# A nanobody against a Lacibacter DUF4397 protein

The binder covers a patch of β-strands and adjoining loops on a DUF4397 domain-containing protein from Lacibacter. This surface offers a strand for backbone pairing, a few charges, and hydrophobic footholds on a phenylalanine and two neighbouring leucines.

Target: MNRTSMKKDRKQLLQLFLLLGVVSSLFYSCKKDMVRGAQMQVHVVNASVGSGSIELLQNLRSIGSFSYLTGLSANAAYRNVDSGFNDYRLRLSNTELAKWFFTNTSGRYSFFICDTATSSKLKYFFLEDAFDTTGLGKQSKIRLVHTSPDADVLELLTTKPSNLLEDSVLVSERAYDGNATATELATTSTFQNFYADTTVFIKLRKKTSGAILKQYQLQFTKGAVYSILVKGYAAKTDADSLSLSVIKHN

Starting nanobody: QVQLQESGGGLVQAGGSLRLSCAASGITISDYVVAWYRQTPGKQRERIAIILNSGITAYVDSVKGRFTISRDDAKNTMYLQMNSLIPEDTAVYYCNLGSTSTSSGDIFWGRGTQVTVSS

Predicted starting complex, target first:
């Protein structure tokens, strides 16, 4: 047996063990940093008419419980949660209404819950709250979010501040977002520049008939970003009827 | 139940006058913007006159100086005085209430009344 050959083999084996140890250490550190560093901000909106308090869970950890009309106040209430690939669940009184996996990048999101709070009807979706307020000057930003299950395809109109008899189309077609595809939700999430610090009339128009369903006298603050939320049921005539809410994001 | 009922339409010769009335029941008009619309066959309904609950009025150019919108909140009634009528004024005329509320978005329409202006 050659003694020189045995020394060479031991040296190569030691180098291999050192290399494997270094690779394993780098791999472990990378995974740990990715998990701990990845977060997003979420504002939760419960537009599920007549629901009780719905619990949202991420990886079986409660994000919170949200009664009907939570998140529809004038100001968004963002909370920090994990971003990336997560297990999500919705529960009502220990009954699981939904379970899904979903991936969000880091950033800001609004999470909407709508329709009847049953496993067969409940709808839910994220919108990215991606807005840049630099350079807005005297303008606001708005978007339309459609959470009314029976209101059909809607248009959003505004009066011009200079001429109350002239309407402009802000959104020419918005279907119920509870059934929207990812591509349609990306369109819904987009904010547009709008009037600020002046009174306008905001109108909901049914696309198919041209009927004006609702009209609101509103004013938006310069530099502010809003979601105009359609909620309720067009068929109802009580407090659960078709209506708007205005959510301020900043 | 809310109802808006127009009256005062009909046939009139060019140069004549009509006064349209719209009586509201089941609602108090004082909290609403009052408007008159008109529609010819095959066209979209056009808003031609508006009066705010403050009393501020506005008109489209084609009727300005000839038509006068008014409201009598005590009688829960709105009006459109139409003078110097021309054949192009022939249409179905609708009264309309639009909410001024930031929380209520209610809109109400009348059933419409025909105005026909003969040459």
């Amino acid at each position: 047996m050659n003694r020189t050959s045995m020394k060479k083999d031991r040296k190569q084996l030691l180098q291999l063990f050192l290399l494997l140890g270094v690779v394993s250490s780098l791999f472990y550190s990378c995974k740990k940093d990715m998990v701990r560093g990845a977060q997003m901000q979420v504002h939760v909106v419960n537009a599920s008419v007549g629901s009780g308090s719905i619990e949202l869970l991420q990886n079986l950890r409660s994000i919170g419980s949200f009664s009907y009309l939570t998140g529809l106040s004038a100001n968004a209430a963002y909370r920090n949660v994990d971003s990336g690939f997560n297990d999500y669940r919705l529960r009502l009184s220990n009954t699981e209404l939904a379970k899904w996996f979903f991936t969000n990048t880091s950033g800001r999101y609004s999470f909407f819950i709508c329709d009847t709070a049953t496993s067969s009807k409940l709808k839910y979706f994220f919108l990215e709250d991606a807005f840049d307020t630099t350079g807005l000057g005297k303008q606001s930003k708005i978007r339309l979010v459609h959470t009314s299950p029976d209101a059909d395809v809607l248009e959003l109109l505004t009066t011009k501040p200079s001429n109350l008899l002239e309407d402009s189309v802000l959104v020419s077609e918005r279907a119920y977002d509870g059934n929207a595809t990812a591509t349609e939700l990306a369109t819904t999430s987009t904010f547009q520049n709008f009037y600020a610090d002046t009174t306008v009339f905001i109108k909901l128009r049914k696309k198919t008939s041209g009927a004006i369903l609702k009209q609101y006298q509103l004013q938006f603050t310069k530099g502010a970003v809003y979601s105009i939320l359609v909620k309720g049921y067009a068929a109802k005539t009580d407090a659960d009827s078709l209506s708007l809410s205005v959510i301020k994001h900043n | 139940q809310v109802q808006l009922q127009e009256s005062g339409g009909g046939l009139v010769q060019a140069g004549g006058s009509l006064r349209l009335s719209c009586a509201a029941s089941g609602i108090t008009i004082s909290d609403y913007v009052v408007a008159w619309y008109r529609q010819t066959p095959g066209k979209q309904r056009e808003r031609i006159a508006i009066i705010l609950n403050s009393g501020i009025t506005a008109y489209v150019d084609s009727v300005k100086g000839r038509f006068t919108i008014s409201r009598d909140d005590a009688k829960n009634t709105m009006y459109l005085q139409m003078n110097s009528l021309i054949p192009e004024d022939t249409a179905v005329y609708y009264c309309n209430l639009g909410s001024t509320s930031t929380s209520s978005g209610d809109i109400f329409w009348g059933r419409g009344t025909q105005v026909t202006v003969s040459s």

All structures here, and all judgements of whether binding rises, falls or holds, are computed rather than measured. Numbering is sequential along each chain, not by an antibody scheme; residues numbered above 119 are always the target's.

Initially, the binder's third variable loop, CDR3, hydrogen-bonds to target Gln215 and Gln217, while CDR1 meets Phe201 and CDR2 covers Leu164 and Leu165. Each mutant is made from, and compared with, the best design so far, called the template.

## CDR3 along the target strand

Q: Would Thr102→Lys be considered an affinity-maturing change?

A: Yes, predicted affinity rises sharply, and this mutant becomes the template. Both side chains only graze target Tyr216, Gln217 and Leu218, so the contacts do not explain the gain.

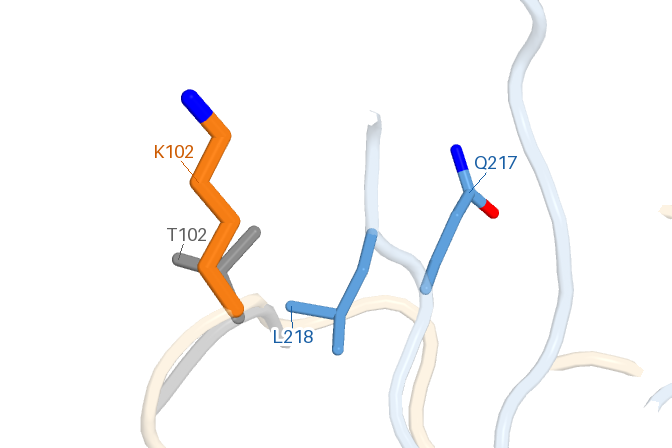
Thr102→Lys, with the old side chain gray, the new one orange, and target Gln217 and Leu218 blue. These views use one predicted model apiece and draw its polar contacts as dashes; the text counts only contacts that most of the models share.

Q: Would the Gly98→Leu mutant outcompete the template for the target?

A: No, it is predicted to lose badly. Glycine lightly brushes target Gln215, and the mutant cannot be reliably placed. Leucine adds bulk and restricts the backbone, which this particular template may not accommodate.

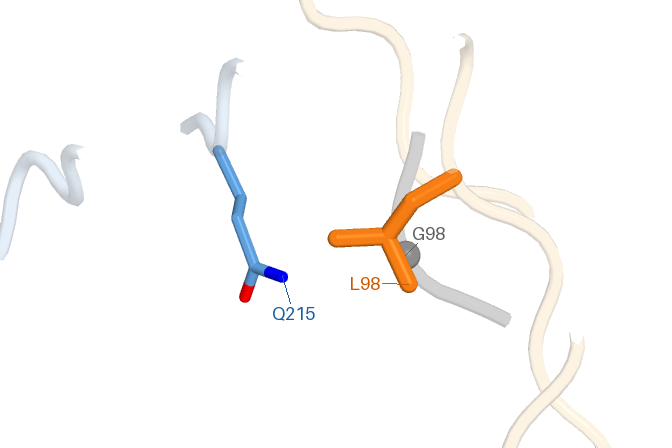
Gly98→Leu beside target Gln215.

Q: Does binding survive Val33→Thr/Ser99→Lys/Ser101→Phe/Ile107→Leu intact?

A: No, modelled binding weakens greatly. In the template, Val33 rests on target Phe201, Ile107 on Ile212, Lys214 and Gln215, and both serines form backbone hydrogen bonds. No dependable complex emerges, and no single mutation can be blamed.

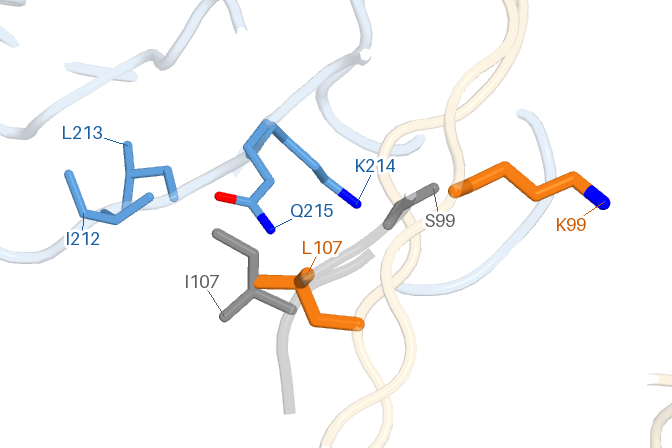
Ile107→Leu and Ser99→Lys near target Ile212 through Gln215.

Q: Would Ser99→Asp count as affinity maturation?

A: No, it severely erodes predicted affinity. Ser99 has a backbone hydrogen bond with target Gln215, whereas the mutant has no settled binding mode. A charge may be hard to accommodate so near the strand.

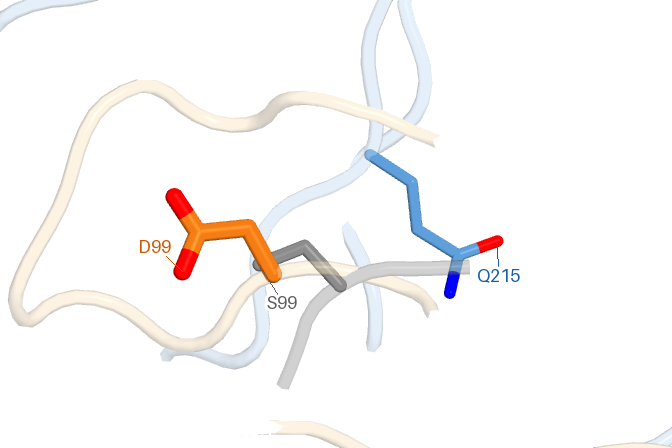
Ser99→Asp beside target Gln215.

Q: Would Ile50→Tyr/Thr100→Tyr/Ser101→Asn/Ile107→Pro outcompete the template?

A: No, it is expected to fall far behind. Ile50 lies against target Leu165, Thr100 and Ser101 engage Gln217, and Ile107 covers Ile212. The mutant's placement is uncertain; bulky rings or a rigid proline could each disturb the fit.

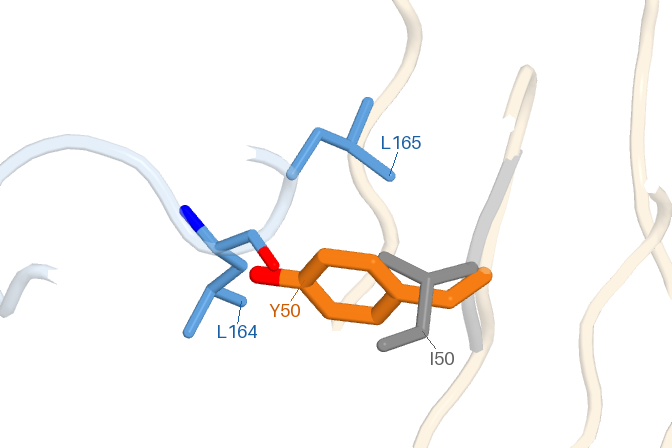
Ile50→Tyr, overlaid on the template's pose, with target Leu164 and Leu165.

Q: Does binding come through Lys102→Thr/Ser104→His/Asp106→Glu/Ile107→Ala intact?

A: No, computed binding drops steeply, with no convincing complex. This undoes the helpful Lys102, alters a light contact at 104, lengthens the acid paired with target Lys214, and trims the side chain covering Ile212. Their separate costs are unknown.

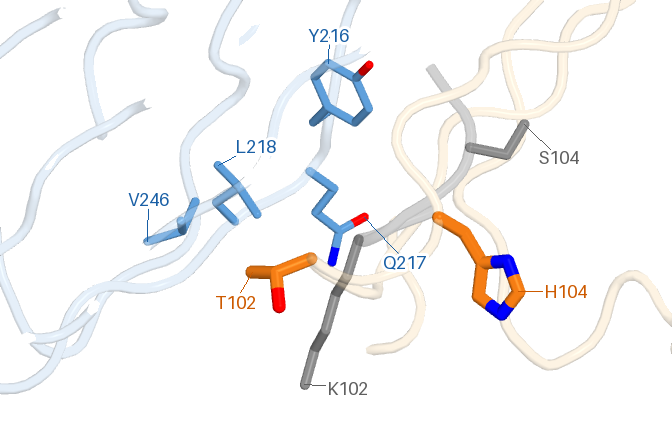
Lys102→Thr and Ser104→His near target Tyr216, Gln217, Leu218 and Val246.

## CDR2, the leucine pair and the nearby strands

Q: Would Val33→Asn/Ala58→Gly/Ser99→Phe/Ile107→Phe mature affinity?

A: No, predicted affinity falls sharply, and the binder's position becomes uncertain. Asparagine and glycine plausibly reduce hydrophobic cover of target Phe201 and the leucine pair, respectively, while the phenylalanines may crowd Gln215.

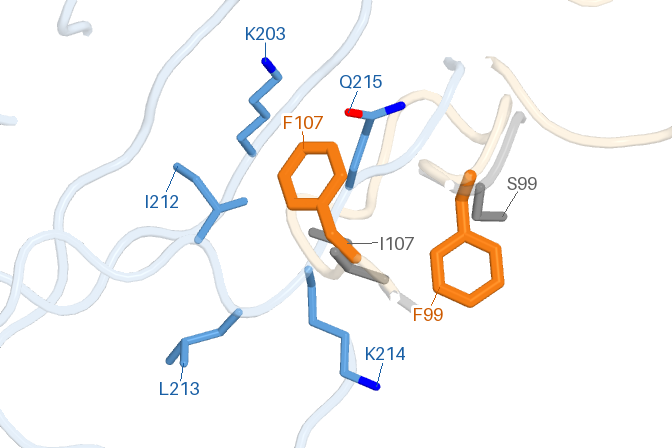
Ile107→Phe and Ser99→Phe, overlaid on the template's pose, with target Lys203 and Ile212 through Gln215.

Q: Would Ile56→Tyr beat the template to the target?

A: No, it is predicted to lose heavily. Either residue merely skims target Leu164, but packing against that leucine passes from binder Ala58 to Ile50. This suggests CDR2 shifts, though it hardly explains so large a loss.

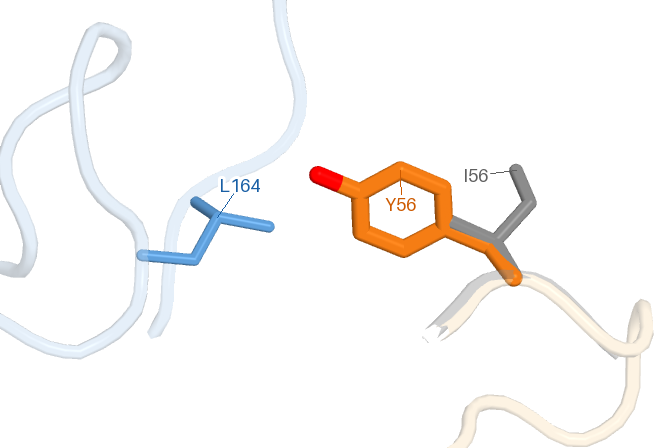
Ile56→Tyr beside target Leu164, with the template overlaid on the mutant's pose.

Q: Does binding survive Leu52→Ile/Ile56→Leu/Ser99→Lys/Gly105→Glu intact?

A: No, it is modelled as far weaker, without a trustworthy arrangement. Leu52 normally meets target Leu164 and Phe201, Ile56 is peripheral, and Ser99 and Gly105 hydrogen-bond to Gln215. Long, charged side chains might disrupt that pairing.

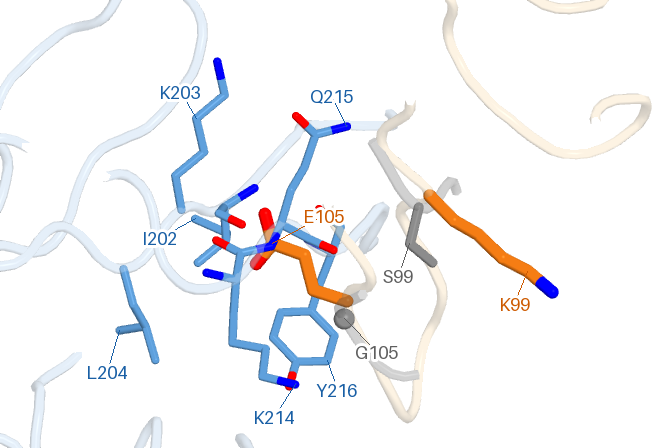
Gly105→Glu and Ser99→Lys, overlaid on the template's pose, near target Lys203, Lys214, Gln215 and Tyr216.

## CDR3 from target Gln217 to Ile212

Q: Would Thr100→Ala be an affinity-maturing change?

A: Yes, predicted affinity improves, and Ala100 joins Lys102 in the template. Threonine presses against target Gln217; alanine only brushes it and Phe201. Losing the branched side chain may let the loop settle more comfortably.

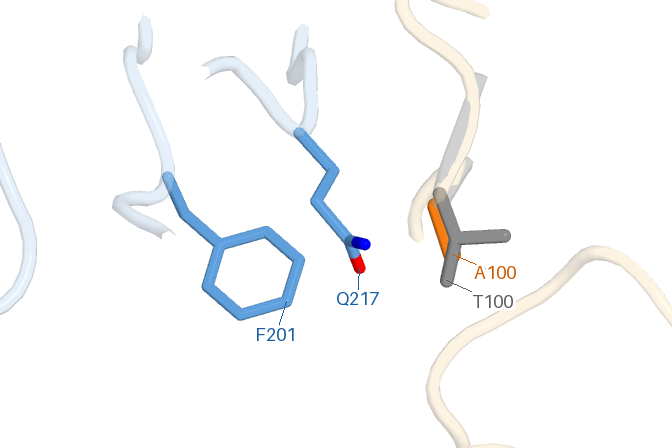
Thr100→Ala with target Phe201 and Gln217.

Q: Would Tyr59→Phe/Ser103→Ile/Ser104→Ala/Gly105→Ala outcompete the template?

A: No, it is expected to lose by a wide margin and cannot be placed with confidence. The first three positions make only glancing contacts in the template, but Gly105 pairs backbones with target Gln215. Glycine's flexibility may matter there, although this mutant does not isolate it.

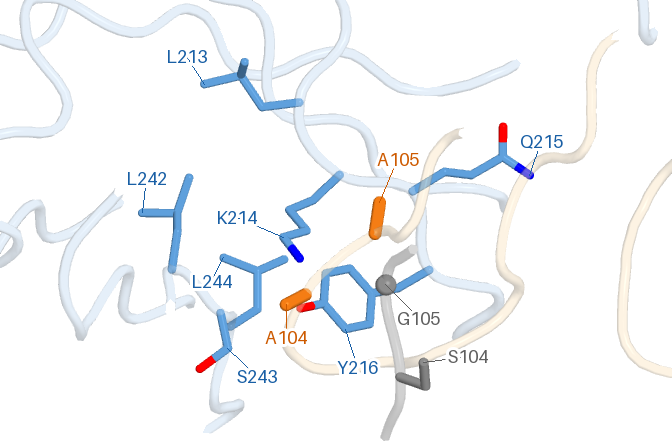
Gly105→Ala and Ser104→Ala, overlaid on the template's pose, near target Leu213 through Tyr216 and Leu242 through Leu244.

Q: Does binding withstand Ala58→Leu/Ser103→Thr/Gly105→Asp/Asp106→Asn?

A: No, predicted binding weakens drastically, leaving no clear docking geometry. Neutral asparagine cannot keep Asp106's salt bridge to target Lys214. Larger residues at 58 and 105 may also crowd the leucine pair and Gln215.

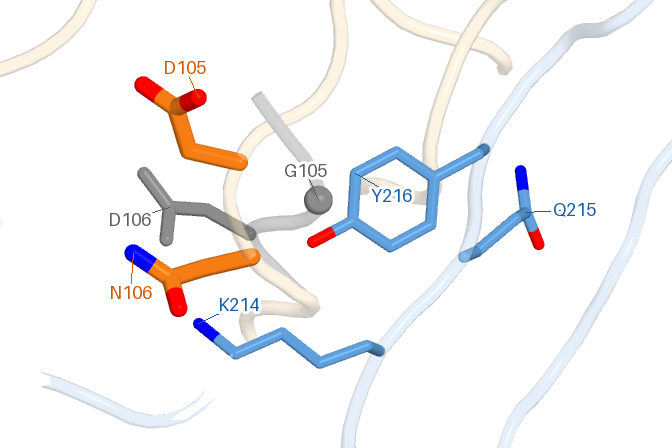
Gly105→Asp and Asp106→Asn, overlaid on the template's pose, with target Lys214, Gln215 and Tyr216.

Q: Would Ile107→Val mature affinity?

A: No, it erodes computed affinity. Valine keeps contact with target Ile212, Lys214 and Gln215 and adds Leu213, while binder Ala58 loses its packing against Leu164. The local contacts do not explain the decline.

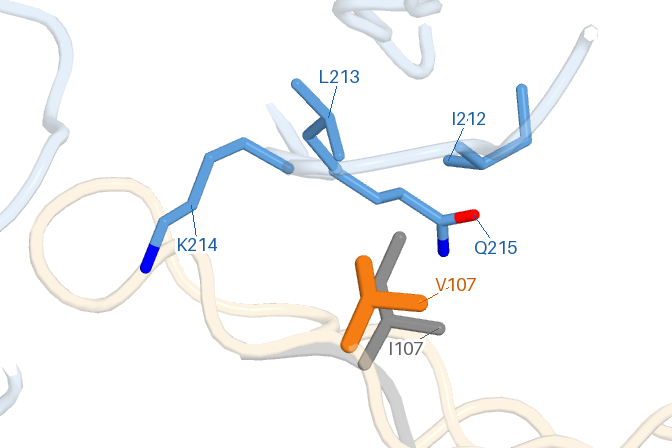
Ile107→Val with target Ile212 through Gln215.

Q: Would the Ser104→Tyr mutant outcompete the template?

A: Plausibly not; they are predicted to be evenly matched, so the template stays. Tyrosine, like serine, only skirts target Gln215 and Tyr216, suggesting that the ring adds little packing. Binder Ala58 again slips off Leu164, here without evident cost.

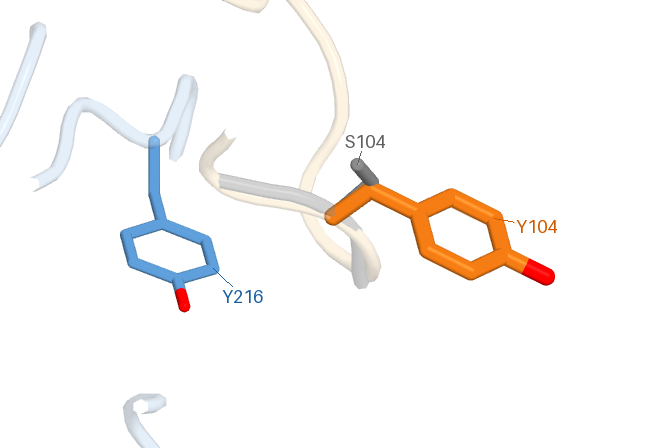
Ser104→Tyr beside target Tyr216.

Q: Does binding survive Val34→Leu/Gly98→Leu/Ser103→Asp/Ser104→Tyr intact?

A: Yes, and it is predicted to improve, so all four mutations enter the template. Leu98 nestles against target Gln215, where glycine had by now formed a backbone hydrogen bond. Position 34 still lacks steady target contact, and 103 and 104 remain marginal near Tyr216. Binder Arg47 loses its salt bridge to Asp167, and Ile107 its packing against Gln215.

Gly98→Leu alone was very damaging earlier. Its new companions, or Ala100, may help accommodate it, but no single mutation earns the credit.

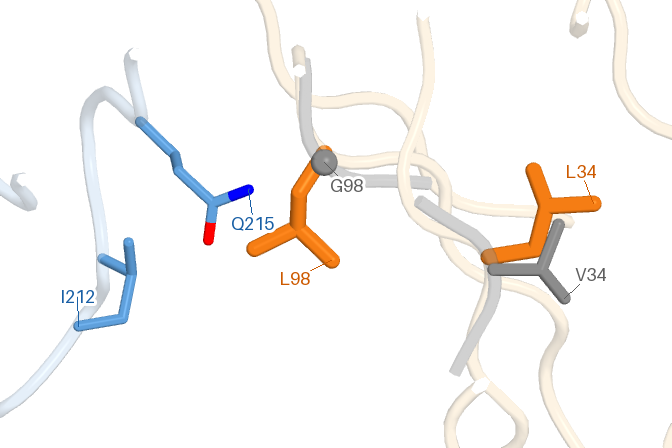
Gly98→Leu and Val34→Leu with target Ile212 and Gln215.

Q: Would Ile107→Val mature affinity in this template?

A: No, predicted affinity stays about flat, and Ile107 is retained. Valine holds target Ile212 and Lys214 but gives up Leu213. The cost of removing one carbon here seems to depend on the surrounding sequence.

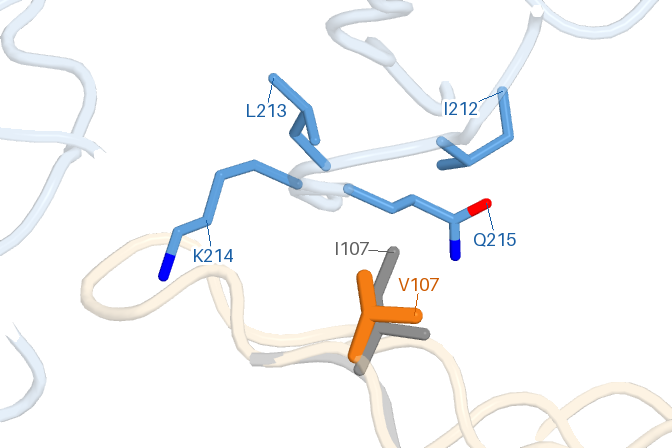
Ile107→Val in the Leu98 template, with target Ile212 through Gln215.

## The whole interface

The best design overall carries Val34→Leu/Gly98→Leu/Thr100→Ala/Thr102→Lys/Ser103→Asp/Ser104→Tyr. Its complex is confidently modelled, and it is predicted to bind far better than the starting nanobody.

Final nanobody: QVQLQESGGGLVQAGGSLRLSCAASGITISDYVLAWYRQTPGKQRERIAIILNSGITAYVDSVKGRFTISRDDAKNTMYLQMNSLIPEDTAVYYCNLLSASKDYGDIFWGRGTQVTVSS

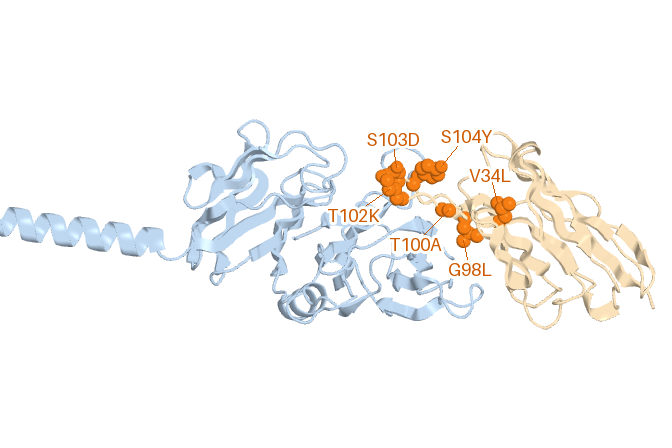
The final complex, with the target pale blue, the binder pale orange, and side chains that differ from the start as orange spheres.

The predictions favor a CDR3 that pairs with the target strand: Ser99 and Gly105 hydrogen-bond to Gln215, Ser101 pairs with Gln217, and acidic Asp106 meets Lys214. They prefer lysine at 102 and small alanine at 100 over threonine. A branched hydrophobic residue suits 107, where isoleucine matches or beats valine, while leucine at 98 is favored only alongside other mutations.

Elsewhere, the favored design keeps aliphatic Val33, Ile50, Leu52 and Ala58 over target Phe201, Leu164 and Leu165. Binder Arg47 hydrogen-bonds to the Leu165 backbone, and Asn53 to Gln217.

The predictions argue directly against aspartate at 99 and tyrosine at 56. Every mutant altering Ser101, Gly105 or Asp106 also fares badly, but always with other mutations present, so preserving those three is a reasonable precaution rather than a demonstrated requirement.